# A nanobody against the helices and strands of a STAS domain

The surface covered by this nanobody lay on a STAS domain-containing protein from the TACK group of archaea. Part of it was helical, with leucines set among polar and charged side chains, and part was a neighboring stretch of largely hydrophobic strand. None of the binders described here was made or tested, so all structures and binding outcomes are computed predictions.

Target sequence: MSERRKVLIDVFPTGICGCGQRQSENIELFNLMREVKRDFEGKVELNIMDYGTHIDEALLRLNQILEASGKGRLIELGLGAQLFRSLIPLIAINGKIAFTTSVPSKEALYAKIREALMT

Starting nanobody: QVQLQESGGGLVQTGGSLRLSCKASGRTSDIVLMAWSRQAPGKQREFVASIIIRDGETYYSGSVKGRFTVSRDNAKETVYLQMNDLKPEDSAVYYCAAILLVLEDDGYVVDAYWGRGTQVTVSS

Backbone model:
Amino acid sequence: MSERRKVLIDVFPTGICGCGQRQSENIELFNLMREVKRDFEGKVELNIMDYGTHIDEALLRLNQILEASGKGRLIELGLGAQLFRSLIPLIAINGKIAFTTSVPSKEALYAKIREALMT
Amino acid sequence: QVQLQESGGGLVQTGGSLRLSCKASGRTSDIVLMAWSRQAPGKQREFVASIIIRDGETYYSGSVKGRFTVSRDNAKETVYLQMNDLKPEDSAVYYCAAILLVLEDDGYVVDAYWGRGTQVTVSS
Repeated sequence: MSERRKVLIDVFPTGICGCGQRQSENIELFNLMREVKRDFEGKVELNIMDYGTHIDEALLRLNQILEASGKGRLIELGLGAQLFRSLIPLIAINGKIAFTTSVPSKEALYAKIREALMT
Repeated sequence: QVQLQESGGGLVQTGGSLRLSCKASGRTSDIVLMAWSRQAPGKQREFVASIIIRDGETYYSGSVKGRFTVSRDNAKETVYLQMNDLKPEDSAVYYCAAILLVLEDDGYVVDAYWGRGTQVTVSS
């Protein structure tokens, strides 16, 4: 068994293109990610999307995650930006959607991370 | 499981109007986005319009912007497409789609359901 694989956590923040009053959710989310980085040092890899200069990379990564769920064709039909906005904030663990549309509790997030570390 | 039923299609003259309806039933609380697509004979299905359930924001393809309006009636689980100033190139089968976010054991799965379609024919 390989024992050195980190758990990959993709984080899609909320509130970039006119999403309005979601700044407090992003603050809550980033505070939670700081705690994750501290508490799981060396065990997780955080990939936090930056929509300002890297929106194309964020959409590509979302498409990869959705293809793992079997729905990549909808992105190709021009729904990508709409689907993206309907799903953020989103946290994927090892390429699967774990939390979406709201920031999870610390307890729920940590339970999912611990589950992923045990596999 | 979601079932979608489109209605309101028919034959109309150029410049006329039609209103399509799409009624959703089943697990409708999982729907995050509803959309309209269309397919003319010999062509690929193309996006027409969508509405995000959480905030009601709408999006339109360039070919229909300004002429079509998508809206939703939450109480009736129904999405509408108001089509004005219709042109012969709008002739197609119009499909309703619902995008669901379903919680499974390992996390969420994004799932899509499509209706059977309703024919819109715009005569010269």

Residues are numbered sequentially along each chain, not by an antibody scheme. Of the binder's three recognition loops, CDR1 and CDR2 met the target around Gln82, Arg85 and Ser86. CDR3 spanned the target's helical Leu66, Lys71 and Leu87 and the strand from Lys96 to Thr100, while the binder's framework residue Phe47 rested on target Leu79. Each trial began from the best design so far, and its changes were kept only if it ranked higher.

## The strand edge and the flanking helices

Trial 1 changed Tyr59 to His, Asp105 to Ser, Asp106 to Tyr and Tyr108 to Gln. In short, predicted binding was far worse. In the binder, Tyr59 had lain against target Gln82, Asp106 had formed a salt bridge with target Lys96, and Tyr108 had covered target Ile97, Ala98 and Thr100. The variant could not be placed reliably, so losing the ring over the strand was only one possible cause.

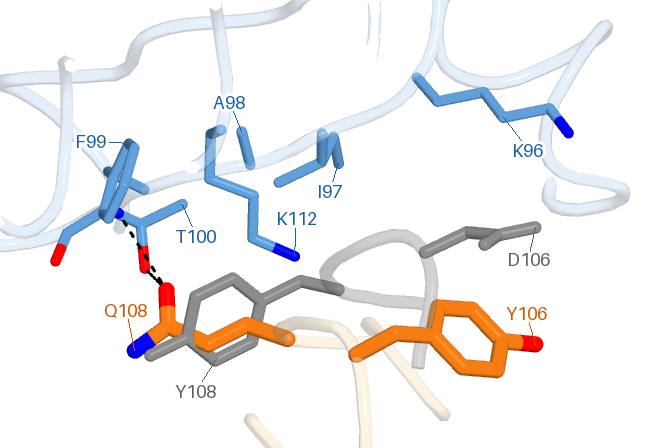
Tyr108 to Gln and Asp106 to Tyr near target Lys96 through Thr100, with old side chains gray, new ones orange and target residues blue. Throughout, dashed lines are the polar contacts of just the one model drawn; a bond that most other predictions lack is treated as absent in the text.

With Leu33 to Met and Asp55 to Gly, trial 2 was predicted to rank far below the starting design. Leu33 had packed against target Gln82, whereas Asp55 had no lasting contact. The variant's position was uncertain, though both a floppier side chain and a looser glycine backbone could have made binding more costly.

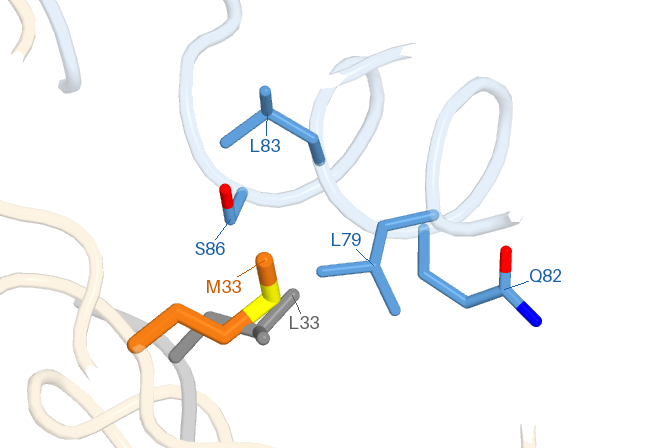
Leu33 to Met beside target Leu79, Gln82, Leu83 and Ser86.

When trial 3 changed Asp111 to Val in CDR3, predicted affinity held about level. Aspartate had made a salt bridge with target Lys71, and valine found no steady partner. The bridge apparently added little, as often happens when water competes for the charges. The change was not kept.

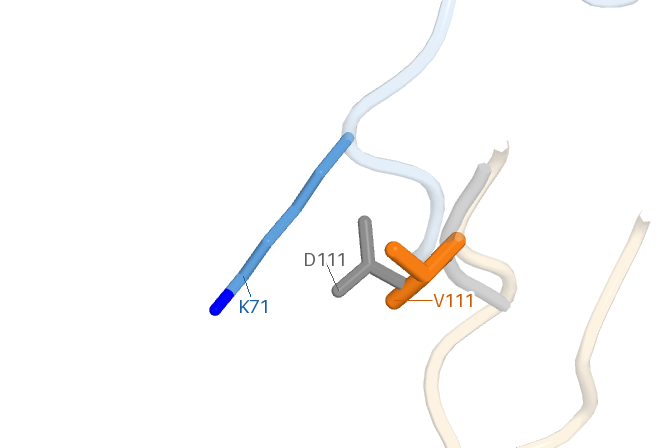
Asp111 to Val beside target Lys71.

## CDR2 and the loops around it

Trial 4 changed Leu33 to Asn and Tyr59 to His, and the prediction was worse binding. Both original residues had leaned on target Gln82. Asn33 instead hydrogen-bonded to target Ser86, while His59 hydrogen-bonded to Gln82 and also touched target Arg85. The new bonds may not have repaid the cost of stripping water from these polar groups.

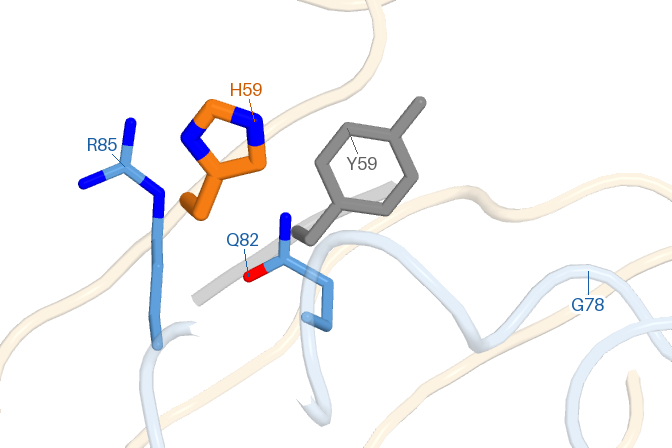
Tyr59 to His near target Gly78, Gln82 and Arg85.

With Arg54 to Leu alone, trial 5 ranked below the starting design in predicted binding. Arg54 had sat near the like charge of target Arg22, but had also hydrogen-bonded to the target backbone at Arg85, Ile88 and Thr101. Leucine only grazed Arg22. Those bonds seemed to outweigh both the repulsion and the new packing of binder Arg45 on target Leu77 and binder Ile99 on target Leu83.

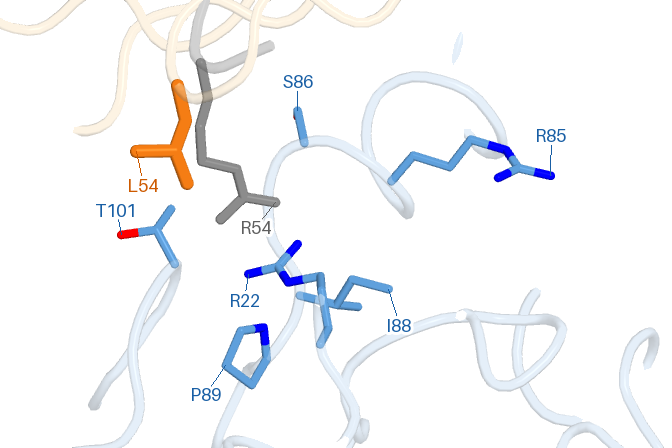
Arg54 to Leu among target Arg22, Arg85, Ile88 and Thr101.

When trial 6 combined Ser50 to Leu, Arg54 to Pro, Tyr59 to His and Ala112 to Thr, computed affinity fell steeply. Ser50 and Ala112 had touched the target only lightly, and no dependable binding arrangement emerged for the variant. Proline could not have replaced the hydrogen bonds of Arg54, but its share of the loss was not isolated.

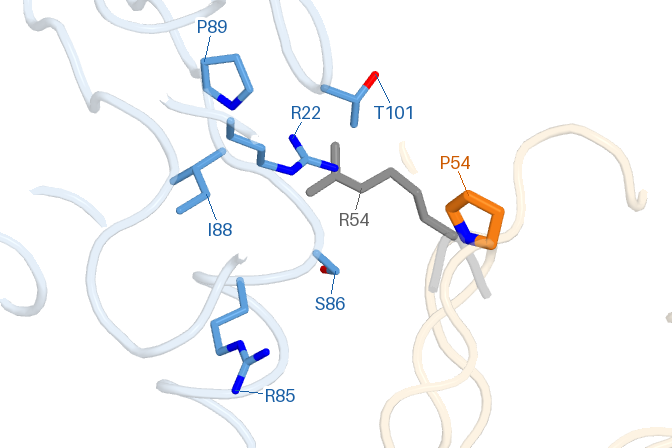
Arg54 to Pro near target Arg22, Arg85, Ile88 and Thr101, with the variant laid onto the earlier pose.

## CDR3 between strand and helix

For Asp55 to Pro and Tyr108 to Arg in trial 7, the short answer was far worse predicted binding. Tyr108 had lain along the strand and shared a backbone hydrogen bond with target Ile97. The new complex was too uncertain to read, but a charge may have suited that nonpolar patch poorly, or proline may have bent CDR2.

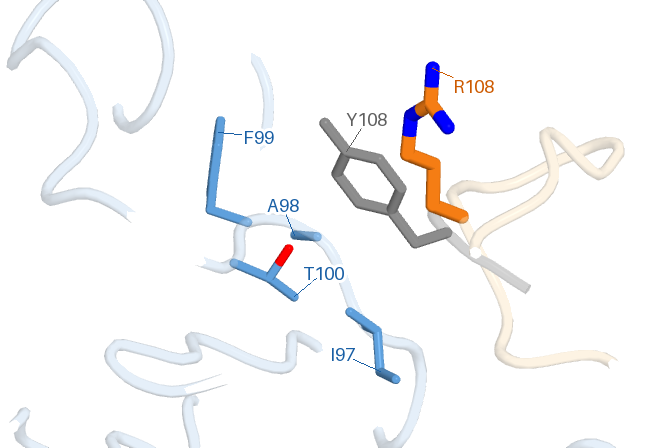
Tyr108 to Arg beside target Ile97 through Thr100.

With Ile52 to Leu, Asp106 to Asn, Gly107 to Pro and Asp111 to Gly, trial 8 was predicted to fall far below the starting design. It reshaped the side chain touching target Ser86 and removed the charges paired with target Lys96 and Lys71. Its contacts could not be trusted, and proline beside Tyr108 may also have distorted CDR3.

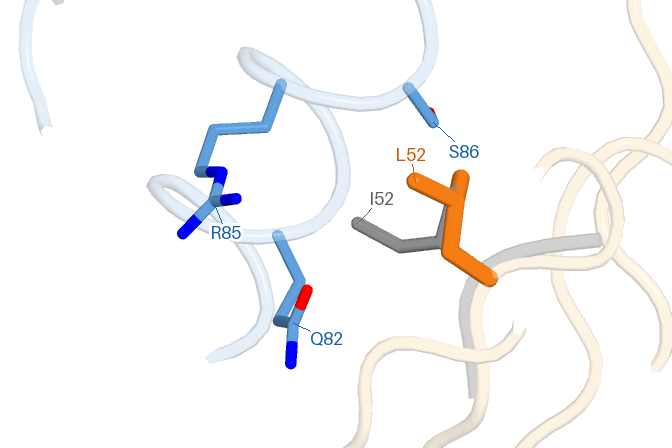
Ile52 to Leu near target Gln82, Arg85 and Ser86, with the variant overlaid on the earlier pose.

When trial 9 changed Ala112 to Pro, predicted affinity rose. Alanine had only brushed target Lys71 and Leu74, whereas the proline ring settled against both, and binder Val110 gained contact with target Leu83. Proline plausibly added nonpolar contact while stiffening the base of CDR3. This became the best design so far, and Pro112 was carried forward.

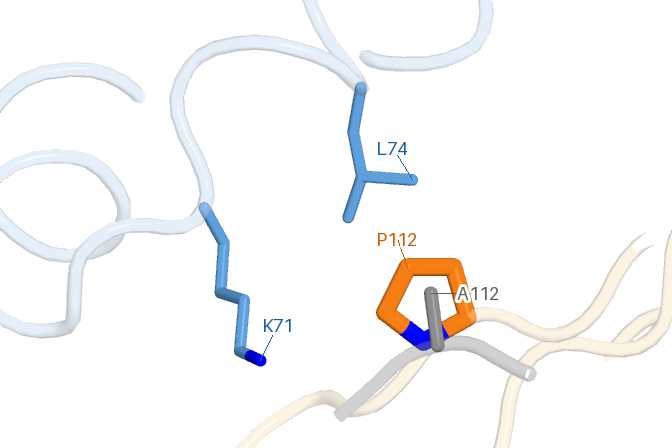
Ala112 to Pro beside target Lys71 and Leu74.

## Nonpolar side chains across the loops

Trial 10 changed Ile52 to Val, Tyr59 to Gln, Asp106 to His and Tyr108 to Asp. The predicted result was far worse binding, with no reliable placement on the target. The binder gave up its rings over target Gln82 and the strand, along with the charge facing target Lys96, and any of these losses could have mattered.

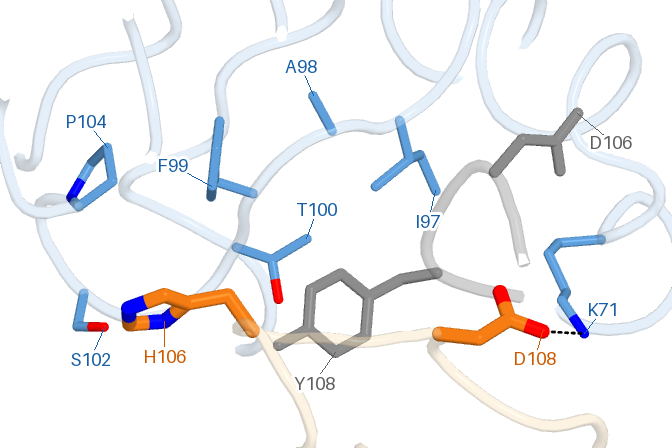
Tyr108 to Asp and Asp106 to His with target Lys71 and Ile97 through Thr100.

With Val32 to Gly, Ile52 to Phe, Tyr59 to Leu and Ile99 to Leu, trial 11 ranked far below the best design so far in modelled binding. Ile52 had fitted against target Arg85 and Ser86, where phenylalanine may have been too bulky, and glycine may have loosened CDR1. The predicted structure was too doubtful to check either idea.

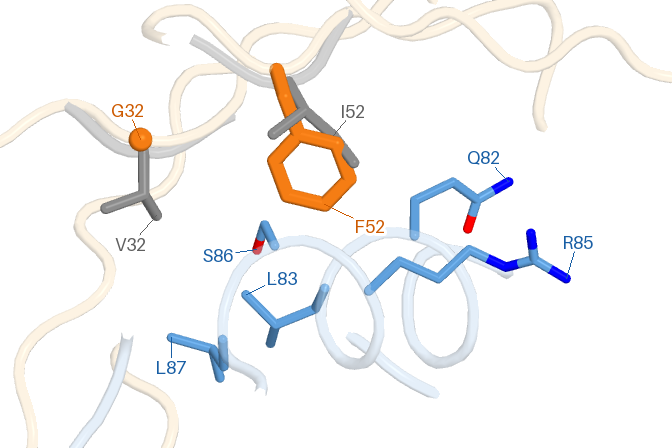
Ile52 to Phe and Val32 to Gly near target Arg85, Ser86 and Leu87, with the variant laid onto the earlier pose.

When trial 12 changed only Tyr108 to Phe, removing a hydroxyl group, expected affinity fell. The ring still covered target Ile97, Ala98 and Thr100, and the backbone hydrogen bond survived. Elsewhere, binder Glu104 replaced Asp111 as the partner of target Lys71. These contacts did not explain the decline.

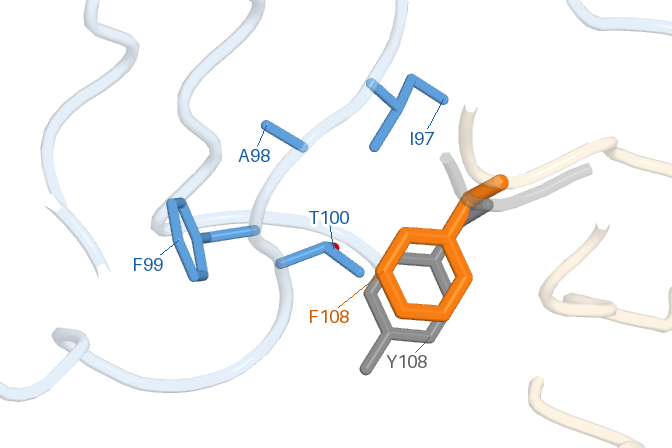
Tyr108 to Phe beside target Ile97 through Thr100.

For Leu101 to Met and Val110 to Tyr in trial 13, the prediction was essentially unchanged binding. Met101 kept target Leu87 but exchanged target Thr100 for Ile97. Tyr110 kept target Leu66, left Leu83, reached Gly70, Leu74 and Ile75, and hydrogen-bonded to the Leu74 backbone. Binder Val32 and Leu33 gained target Ser86, but Pro112 lost its contact with target Leu74. Gains and losses may have cancelled, and neither change was kept.

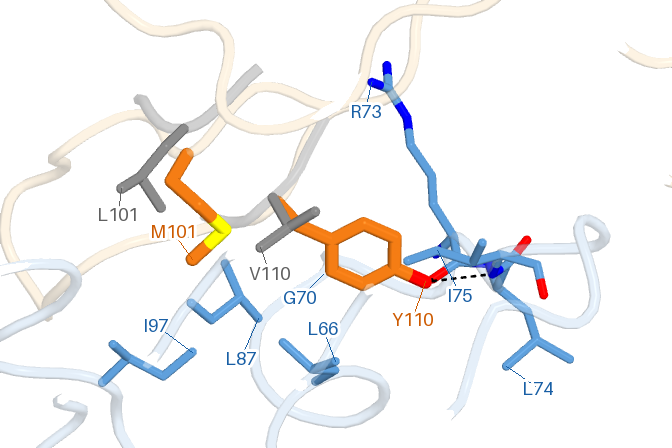
Val110 to Tyr and Leu101 to Met among target Leu66, Leu74, Leu87 and Ile97.

With Leu33 to Lys and Asp111 to Leu, trial 14 was predicted to rank far below the best design so far, and its position on the target was unresolved. Losing the bridge to target Lys71 had been tolerated in trial 3. Suspicion therefore fell, without proof, on putting a charge where Leu33 had packed against target Gln82.

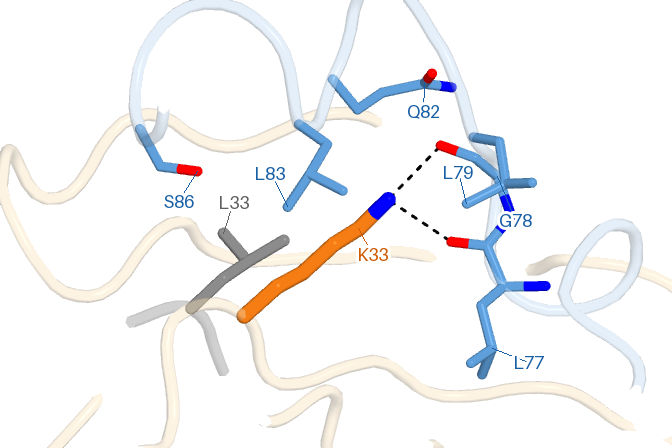
Leu33 to Lys near target Leu79, Gln82, Leu83 and Ser86.

When trial 15 introduced Ala35 to Pro, Ile52 to Val, Tyr59 to Leu and Asp106 to Ser, computed affinity fell. Pro35 made firmer contact with target Leu79, and the smaller Val52 and Leu59 kept their predecessors' partners. However, Ser106 lost the salt bridge to target Lys96, and binder Val110 left target Leu83. These losses may have outweighed the gain.

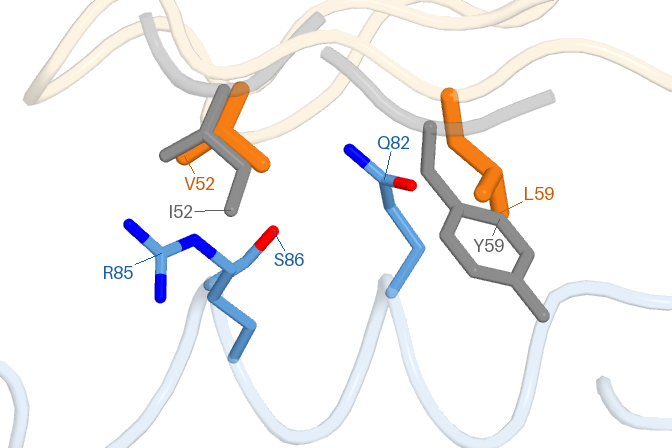
Ile52 to Val and Tyr59 to Leu beside target Gln82, Arg85 and Ser86.

## The strand face and the helix around target Arg85

Trial 16 paired Val32 to Ile with Tyr108 to Phe. In brief, predicted binding was better. Valine had scarcely reached target Ser86, while the longer isoleucine met target Leu87, as binder Val110 now did too. Phe108 added target Phe99 to its contacts. Because Phe108 alone had ranked worse on the same parent, the gain pointed to Ile32, at least in this pairing, perhaps through better cover of Leu87. Both changes were carried forward.

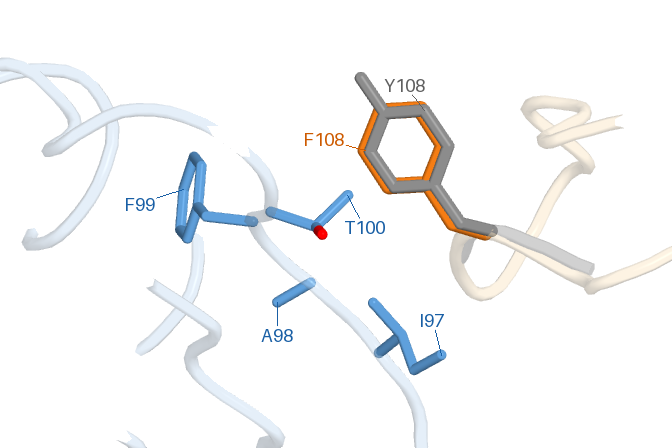
Tyr108 to Phe with target Ile97, Ala98, Phe99 and Thr100.

With Glu57 to Lys, Leu103 to Pro, Asp105 to Ala and Asp106 to Trp, trial 17 was predicted to rank above the best design so far. Trp106 traded the salt bridge for broad packing against target Ile93, Lys96, Ala98 and Lys112, and its backbone hydrogen-bonded to Lys112. Lys57 lay against target Arg85 without the old salt bridge, and binder Asp111 lost its bridge to target Lys71. Pro103 and Ala105 made no lasting contact. A large ring covering nonpolar residues and lysine stems was a plausible source of the gain, although no variant isolated it. All four changes were kept.

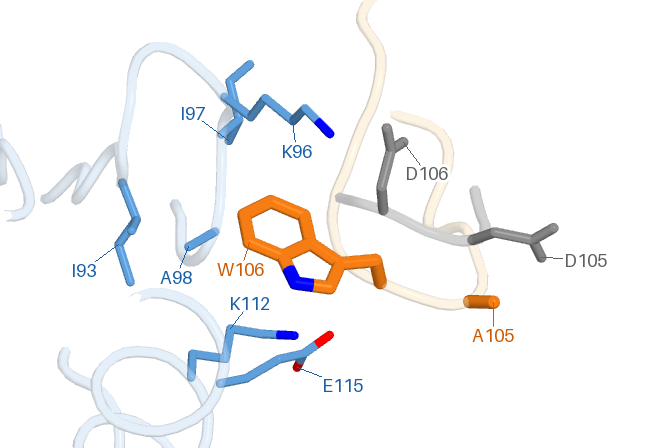
Asp106 to Trp and Asp105 to Ala near target Ile93, Lys96, Ala98 and Lys112, with the old binder laid onto the new pose.

When trial 18 changed Ile52 to Thr and Asp111 to Glu, predicted affinity fell. Glu111 restored a salt bridge to target Lys71. Yet where Ile52 had pressed against target Gln82 and Arg85, threonine merely skimmed target Ser86. Arg85 also lost a salt bridge with binder Asp55 and contact with binder Lys57, suggesting that a snug CDR2 mattered more than the recovered charge pair.

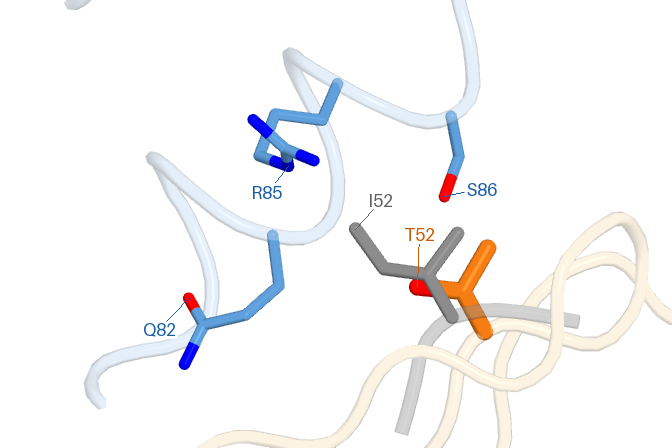
Ile52 to Thr beside target Gln82, Arg85 and Ser86.

## The whole interface

The best design overall came from trial 17. It carried Val32 to Ile, Glu57 to Lys, Leu103 to Pro, Asp105 to Ala, Asp106 to Trp, Tyr108 to Phe and Ala112 to Pro. Its predicted binding was far better than that of the start, and its interface was modelled with confidence.

Final nanobody: QVQLQESGGGLVQTGGSLRLSCKASGRTSDIILMAWSRQAPGKQREFVASIIIRDGKTYYSGSVKGRFTVSRDNAKETVYLQMNDLKPEDSAVYYCAAILLVPEAWGFVVDPYWGRGTQVTVSS

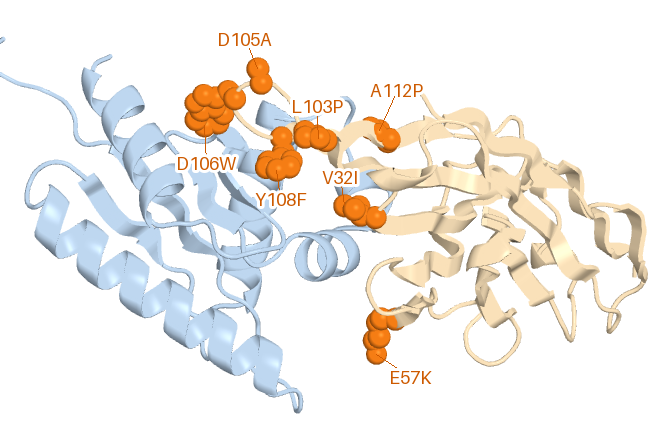
The final complex, with the target pale blue, the binder pale orange and side chains that differ from the start as orange spheres.

Along the target's strand, the predictions favored aromatic cover, with tryptophan at binder position 106 and a ring at 108, whose backbone paired with target Ile97. Phenylalanine at 108 came out ahead only in designs that also had Ile32. Over the helices, they favored proline at binder position 112 against target Lys71 and Leu74, and isoleucine at 32 against target Leu87. They also favored keeping binder Arg54 for its hydrogen bonds to the target backbone, despite the nearby positive charge.

Around target Gln82, the predictions preferred the binder's original Leu33, Ile52 and Tyr59. Every variant replacing one ranked lower, though always alongside other changes. The salt bridge to target Lys71 appeared dispensable, and the one to target Lys96 was given up without a net loss only when broad packing replaced it. With the same caution about combined changes, the predictions argued against polar or charged replacements at binder positions 33 and 108, and against new prolines or glycines in CDR2.